Mutating a nanobody against an XRE family transcriptional regulator

The target is an XRE family transcriptional regulator from Maricaulis maris, possibly a single domain of it.

Target sequence: MECGLLGHQFPLQIDQHVGARLRVGRIEFCLSQEALGERFGVSFHQIQKYERGAYRISASRLFVLANALLVPVQFFFDGLDDDGPQSAGSEDTDLYRFIASSAGVTLALAFSRIGNHEIRQRVIDLVHALAKQDGL

Starting nanobody, numbered sequentially rather than by an antibody scheme: QVQLQESGGGLVQPGGSLRLSCAASGSTISDYALGWYRQAPGKQRELVAAIALSGRIVYADSVKGRFTISRDNAKNTVYLQMNSLKPEDTAVYYCTAGDRDTKVHYWGQGTQVTVSS

Folding the sequences together gives this model.
């Protein structure tokens, strides 16, 4: 039984996901890391480490962060079912790194405002075409 | 830069209603996180309601079910509908707009709401 290996890597991927969700919640309200830290009672450096998944966040701290952002605790776990924690790999790490970035969150928020499926698909197709022509 | 101007405050009896408006100029509100804060005499300024960049709406627990924040992008205006008003809602109410890119928050001049019999 390889339980130790699964448990060891599994919590790290969840911590990175929770950190990315924290960043989304903060940016949605145009808060700097310092501003969120003031609400939570910690330095912006600690907020930065939480958002990167460098610090594990206890359940009690998650509850306080949820209150500080006025979100339910479930907010931090939304999206985990799509990937499954055991399926995280090196490309998943790069995706989480982008999602955690300001550019990644900004893009995702803009795209989420598009309700029309056809328009969403055209935007996706455009991004693919631009990626192929990198170096325009 | 956005400029914000509140209106609609005044004196109202307990249980009454008011609708605050916040007209924005200089920029469209669609690119901003929007909010209402209030400050009672001798107290710290507190968040009342906000609309996130995604359109997600949040309320302070003390106003949930009584207050409604909304926006009209065509009129470049944010609203706060306040129902079932209580004396503890007496405060100066400020409209805010947070810039998506710079994280700078802009504030209106405030409008007084007084709930008294």
């Amino acid at each position: 039984m390889e339980c130790g290996l699964l448990g060891h890597q599994f919590p790290l991927q969840i911590d990175q996901h929770v950190g990315a969700r924290l960043r989304v919640g903060r940016i949605e309200f145009c808060l700097s890391q310092e501003a969120l830290g003031e609400r939570f009672g910690v330095s912006f450096h600690q907020i930065q480490k939480y958002e990167r998944g460098a610090y594990r966040i206890s359940a009690s701290r998650l509850f306080v962060l949820a209150n500080a952002l006025l979100v339910p605790v479930q907010f931090f776990f939304d999206g985990l079912d799509d990937d499954g924690p055991q399926s995280a790999g090196s490309e998943d790490t790069d995706l989480y790194r982008f999602i955690a970035s300001s550019a990644g969150v900004t893009l995702a928020l803009a795209f989420s405002r598009i309700g029309n499926h056809e328009i969403r698909q055209r935007v996706i197709d455009l991004v693919h075409a631009l990626a192929k022509q990198d170096g325009l | 830069q956005v400029q914000l101007q509140e209106s609609g405050g005044g004196l109202v009896q307990p249980g009454g209603s008011l609708r605050l408006s916040c007209a924005a100029s200089g920029s469209t509100i669609s690119d901003y996180a929007l909010g209402w804060y209030r400050q009672a005499p001798g107290k710290q300024r507190e968040l009342v309601a906000a609309i996130a960049l995604s359109g997600r709406i949040v309320y302070a627990d003390s106003v949930k079910g009584r207050f409604t924040i909304s926006r009209d992008n065509a009129k470049n205006t944010v609203y706060l509908q306040m129902n079932s008003l209580k004396p503890e809602d007496t405060a100066v109410y400020y409209c805010t707009a947070g810039d998506r890119d710079t994280k700078v928050h802009y504030w209106g001049q405030g409008t007084q709401v007084t709930v008294s019999s």

Every structure and outcome here is a computer prediction, with nothing measured in a lab.

The first design carries Val58→Arg in CDR2, and its predicted affinity is preserved. Valine lies against target Phe29 and Leu70. With arginine the pose shifts and only the Leu70 contact survives, while binder His105 gains packing against target Cys30. The loss and gain may cancel. The starting nanobody remains the parent, meaning the best design so far.

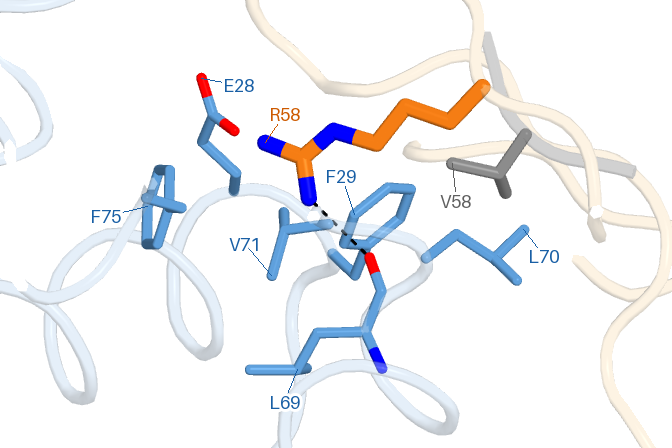
Val58→Arg near target Phe29 and Leu70, with the old side chain gray, the new one orange and target residues blue. Dashes in these pictures mark polar contacts in a single prediction; the discussion ignores those that don't recur across predictions.

Pairing Ala33→Gly in CDR1 with Leu53→Tyr in CDR2 is predicted to be detrimental. In the parent, Ala33 rests on target Phe29 and Cys30, while Leu53 contacts target Glu28 and Cys30 and shares a backbone hydrogen bond with Glu28. The variant cannot be placed reliably. Tyrosine may be too bulky here, but neither mutation is isolated, and both are dropped.

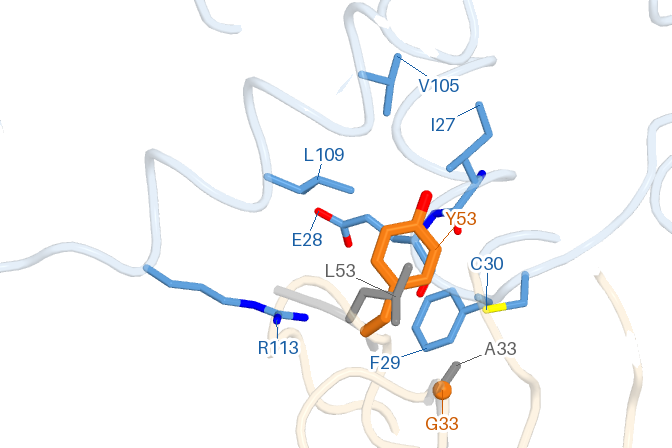
Leu53→Tyr and Ala33→Gly laid onto the parent's pose, near target Glu28, Phe29 and Cys30.

Ala33→Gly with Val58→Arg has no expected effect on affinity. Without alanine's methyl group, position 33 only grazes target Phe29 and Cys30. The pose shifts, and Arg58 keeps valine's partners while adding target Val71. Binder Thr102 now meets target Cys30 and Leu31, and binder Lys103 leaves Cys30. This looks like an even exchange, and the parent stays.

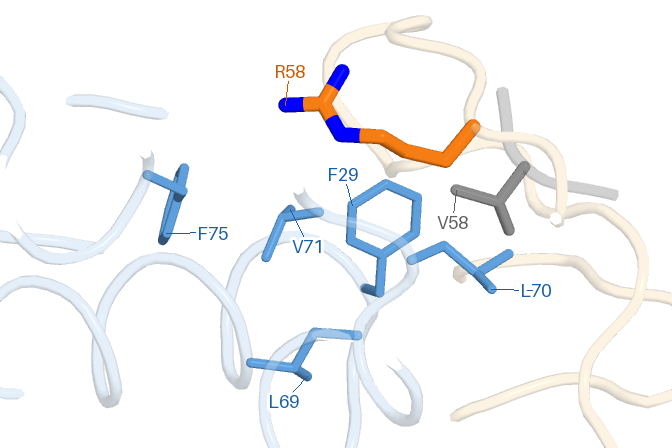
Val58→Arg beside target Phe29, Leu70 and Val71.

Incorporating Ser30→Gly, Leu53→Gly, Ser54→Tyr and Tyr59→Asn is predicted to reduce affinity. Binder Ser30 and Tyr59 have little or no target contact to lose, whereas Leu53 and Ser54 both hold target Glu28. Removing the leucine's packing and the serine's hydrogen bond is a plausible cause, though there is no dependable pose to confirm it. None of the four is kept.

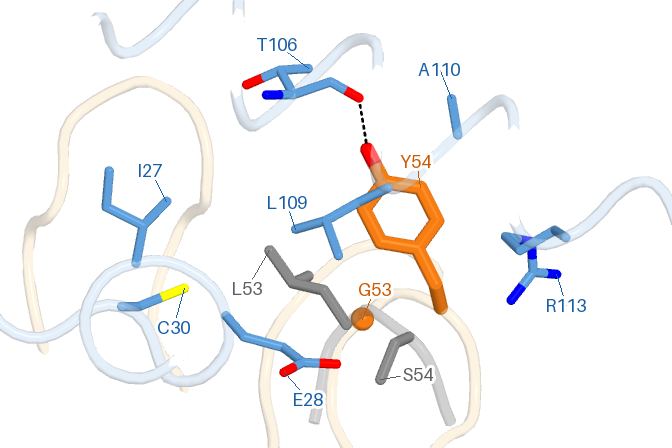
Ser54→Tyr and Leu53→Gly near target Glu28, Cys30 and Arg113.

The design with Arg56→Lys and Val58→Arg is modelled to engage the target about as strongly as the parent does. Binder Arg56 only brushes target Glu28, Phe29 and Val71, and lysine instead brushes target Asp92. Arg58 retains target Leu70 but loses Phe29. Neither positive charge forms a salt bridge, and the parent is unchanged.

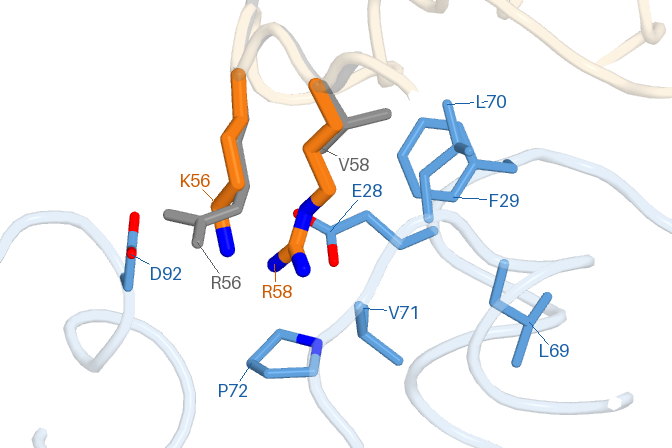
Val58→Arg and Arg56→Lys near target Phe29, Leu70 and Asp92, with the parent laid onto the new pose.

Where Tyr59→Arg is made, predicted affinity holds steady. This CDR2 tyrosine only skims target Leu70, and arginine finds no lasting partner, so the position seems peripheral. Tyrosine stays.

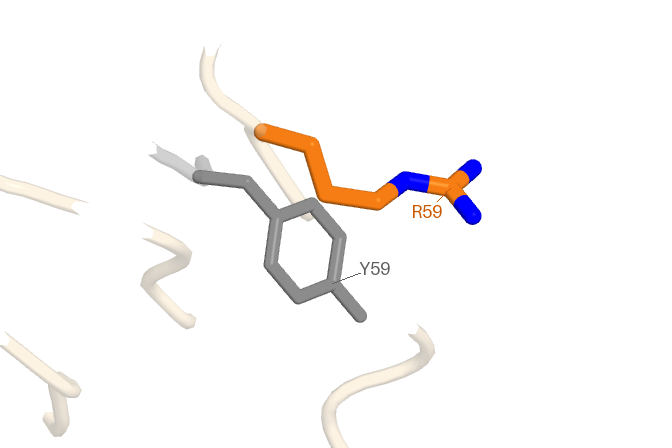
Tyr59→Arg, with no target residue close enough to draw.

For Ala33→Gly, Leu53→Ile, Arg56→Lys and Val58→Arg together, the computed verdict is beneficial. The pose shifts, and both Lys56 and Arg58 form salt bridges with target Glu28 while lying against Phe29. Arg58 also contacts target Leu70 and Val71 and hydrogen bonds to the backbone of Gly25 and Leu69. Arginine suits such a site because its long stem can cover hydrophobic residues while its tip donates hydrogen bonds, which valine cannot do.

Gly33 sits only lightly on the target, and Ile53 keeps target Cys30 but gives up Glu28. Binder Ser54 and His105 lose their hydrogen bonds and Lys103 its packing, while Thr102 gains a hydrogen bond to target Arg26 and contacts with Ile27 and Cys30. Only Leu53→Ile is new, but the other three have not all been combined before, so the credit belongs to the set. This design becomes the parent.

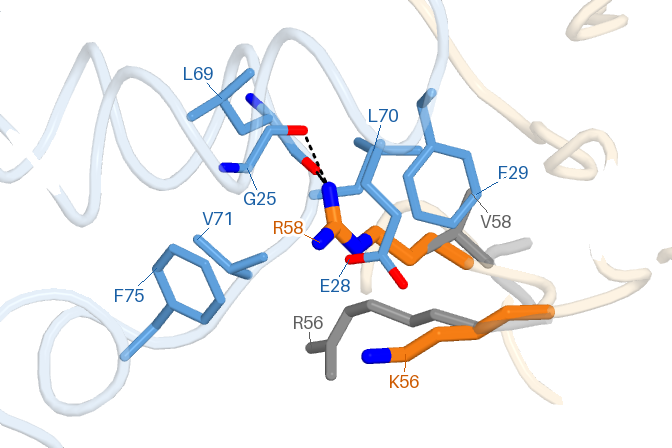
Val58→Arg and Arg56→Lys among target Gly25, Glu28, Phe29 and Leu69.

The expected effect of Gly98→Val on affinity is strongly detrimental. This CDR3 glycine just reaches target Cys30, and the valine variant has no trustworthy pose. A branched side chain may crowd the site or prevent a loop shape that glycine allows. Glycine is retained.

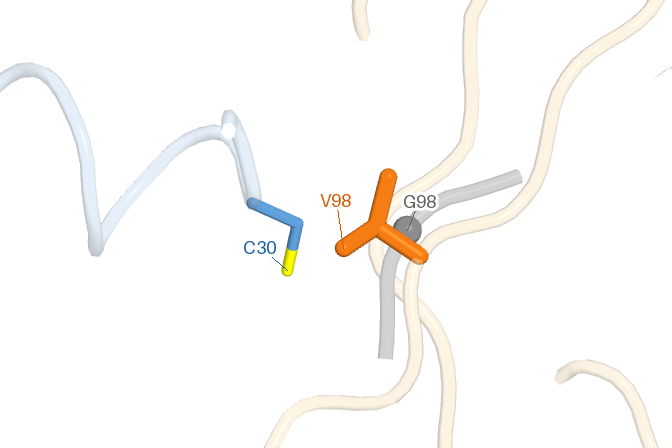
Gly98→Val next to target Cys30.

Introducing Ser54→Arg, Asp99→Tyr, Arg100→Leu and Thr102→Ile is predicted to cut affinity sharply. The first three positions make only glancing contacts, but binder Thr102 hydrogen bonds to target Arg26 and lies against Ile27, Cys30 and Leu31. Isoleucine lacks the hydroxyl for that bond, and Arg54 could be repelled by target Arg113. Without a reliable pose these remain guesses, and the set is discarded.

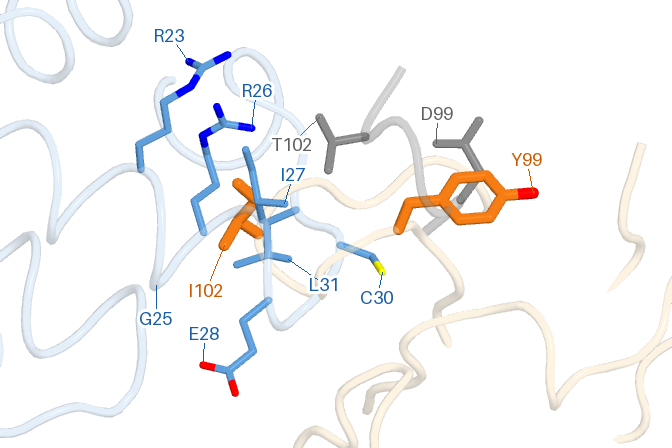
Thr102→Ile and Asp99→Tyr laid onto the parent's pose, near target Arg26, Ile27 and Cys30.

The variant with Gly98→Ala and Arg100→Trp is predicted to bind far less strongly than the parent. Both original residues lie at the edge of target Cys30, and no convincing complex emerges once they are replaced. Even a methyl group may be too much at position 98, though the large tryptophan could equally be responsible. The parent stands.

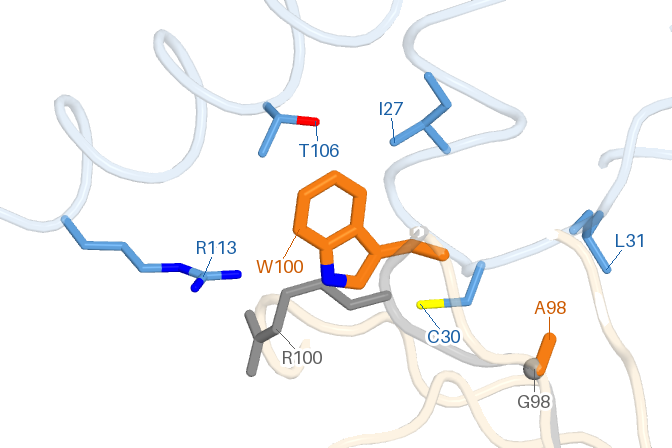
Arg100→Trp and Gly98→Ala laid onto the parent's pose, near target Cys30 and Arg113.

Where Ile57→Thr is made in CDR2, predicted affinity climbs. Both residues only graze target Phe29, so the contacts do not explain the gain. A smaller, more polar side chain might help the stretch that carries binder Lys56 and Arg58. The mutation joins the parent.

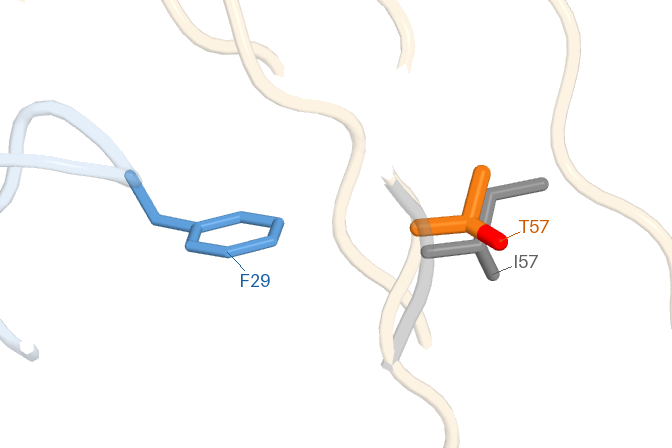
Ile57→Thr near target Phe29.

Combining Gly33→Asn with Arg58→Tyr earns a strongly detrimental prediction. Tyrosine could cover hydrophobic surface, but it cannot reproduce arginine's salt bridge to target Glu28 and is unlikely to replace both backbone hydrogen bonds. Asparagine also adds polar bulk close to target Phe29 and Cys30. The binding mode is unresolved, so either could be at fault, and neither is kept.

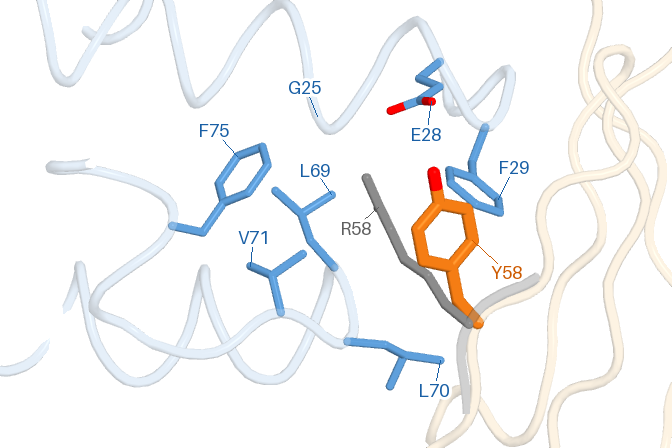
Arg58→Tyr laid onto the parent's pose, among target Gly25, Glu28, Phe29 and Leu69.

The expected effect of Asp101→Thr with Thr102→Asp is a gain in affinity. Binder position 102 trades its packing and its hydrogen bond to target Arg26 for salt bridges with both Arg23 and Arg26. Binder position 101 goes from no steady contact to brushing target Ser102. In effect the negative charge moves one residue along CDR3, to a place where it probably complements the arginine pair.

Elsewhere, binder Gln44 and His105 gain hydrogen bonds to the backbone of target Glu38 and Cys30 respectively, and binder Leu47 replaces His105 against target Leu31. The two mutations are not tested separately, and both pass into the parent.

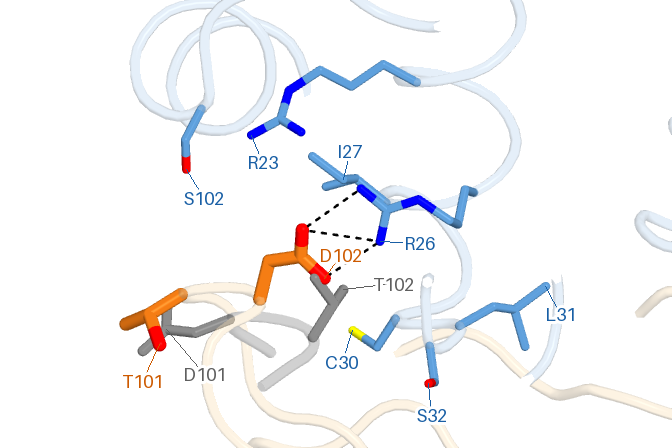
Thr102→Asp and Asp101→Thr near target Arg23, Arg26 and Ser102.

Incorporating Ala50→Val in CDR2 is predicted to lower affinity. Either side chain sits against target Phe29. With valine, however, binder Trp107 loses target Ala35, while binder His105 gains contact with target Leu31 and a hydrogen bond to the Ser32 backbone. The extra bulk may nudge the interface into a poorer fit, so alanine stays.

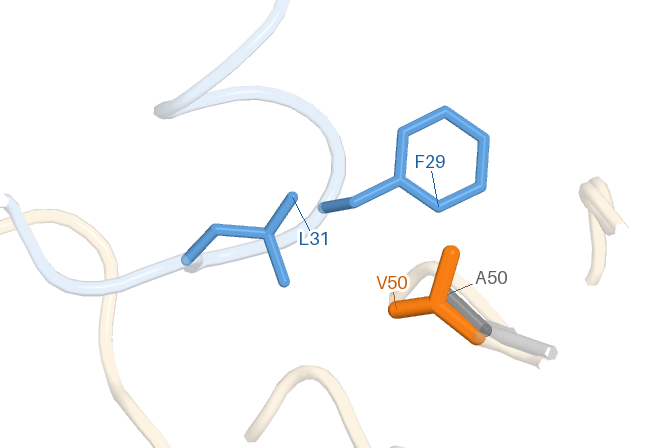
Ala50→Val beside target Phe29 and Leu31.

The design with Gly33→Leu, Ser54→Pro, Gly98→Ile and Asp99→Asn is modelled to engage far more weakly than the parent. All four original residues touch the target only lightly, and the variant finds no settled position. Two glycines near target Cys30 become bulky, which suggests crowding, although the rigid proline or the lost charge could also matter. The set is dropped.

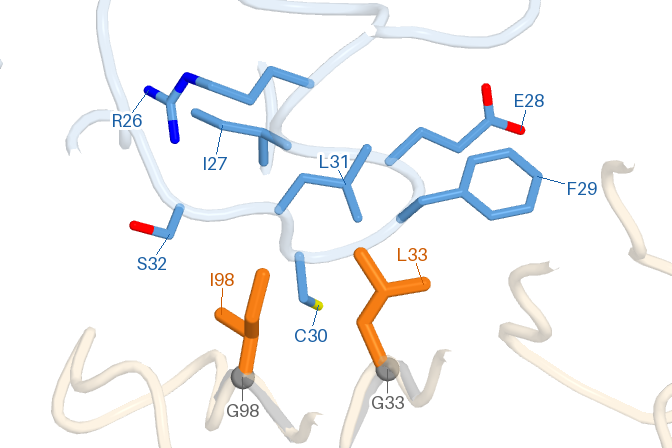
Gly33→Leu and Gly98→Ile laid onto the parent's pose, around target Phe29 and Cys30.

Where Asp99→Phe is made, predicted affinity falls steeply. Both residues merely skim target Cys30, but three contacts vanish elsewhere: binder Gln44 with target Glu38, binder Leu47 with target Leu31, and binder His105 with target Cys30. Aspartate may therefore support the shape of CDR3, and it is retained.

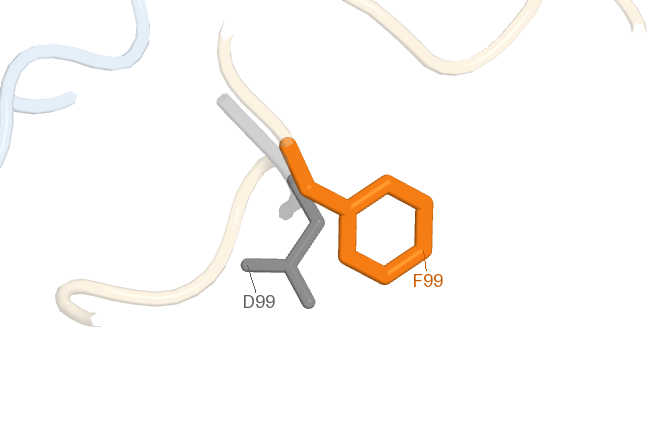
Asp99→Phe, with no target residue near enough to show.

The best design overall carries Ala33→Gly, Leu53→Ile, Arg56→Lys, Ile57→Thr, Val58→Arg, Asp101→Thr and Thr102→Asp. It is predicted to bind far better than the starting nanobody, with moderate confidence in the modelled interface.

Final sequence: QVQLQESGGGLVQPGGSLRLSCAASGSTISDYGLGWYRQAPGKQRELVAAIAISGKTRYADSVKGRFTISRDNAKNTVYLQMNSLKPEDTAVYYCTAGDRTDKVHYWGQGTQVTVSS

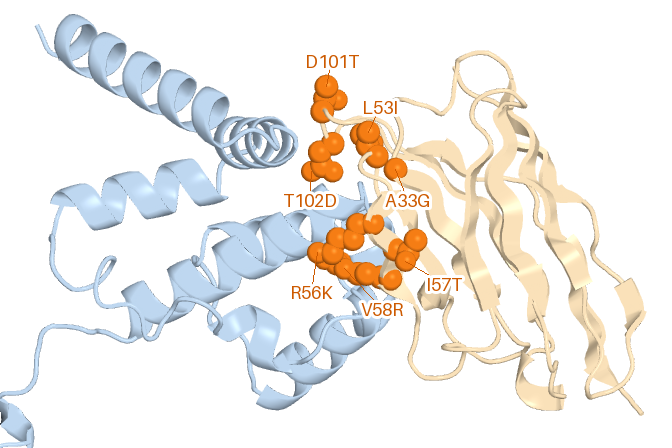
The final complex, with the target pale blue, the binder pale orange and the side chains that differ from the start as orange spheres.

The predictions favor a binder that covers target Phe29 and Cys30 with compact hydrophobic residues and places complementary charges on either side. Binder Ala50, Ala52 and Ile53 provide the cover. Binder Lys56 and Arg58 pair with target Glu28, with the arginine also bonding to the target backbone, although the two help only alongside Gly33 and Ile53 in these designs. An aspartate at binder position 102, introduced with Thr101, meets target Arg23 and Arg26. Binder Tyr37, Gln44, Leu47, His105 and Trp107 extend the interface, and threonine is preferred to isoleucine at position 57.

The predictions disfavor added bulk at binder Ala50 or Gly98 and an aromatic ring in place of Asp99. Large residues at position 33 and tyrosine at 53 or 58 also look risky, though that evidence comes only from combined mutations. A residue that hardly touches this target is not necessarily free to change.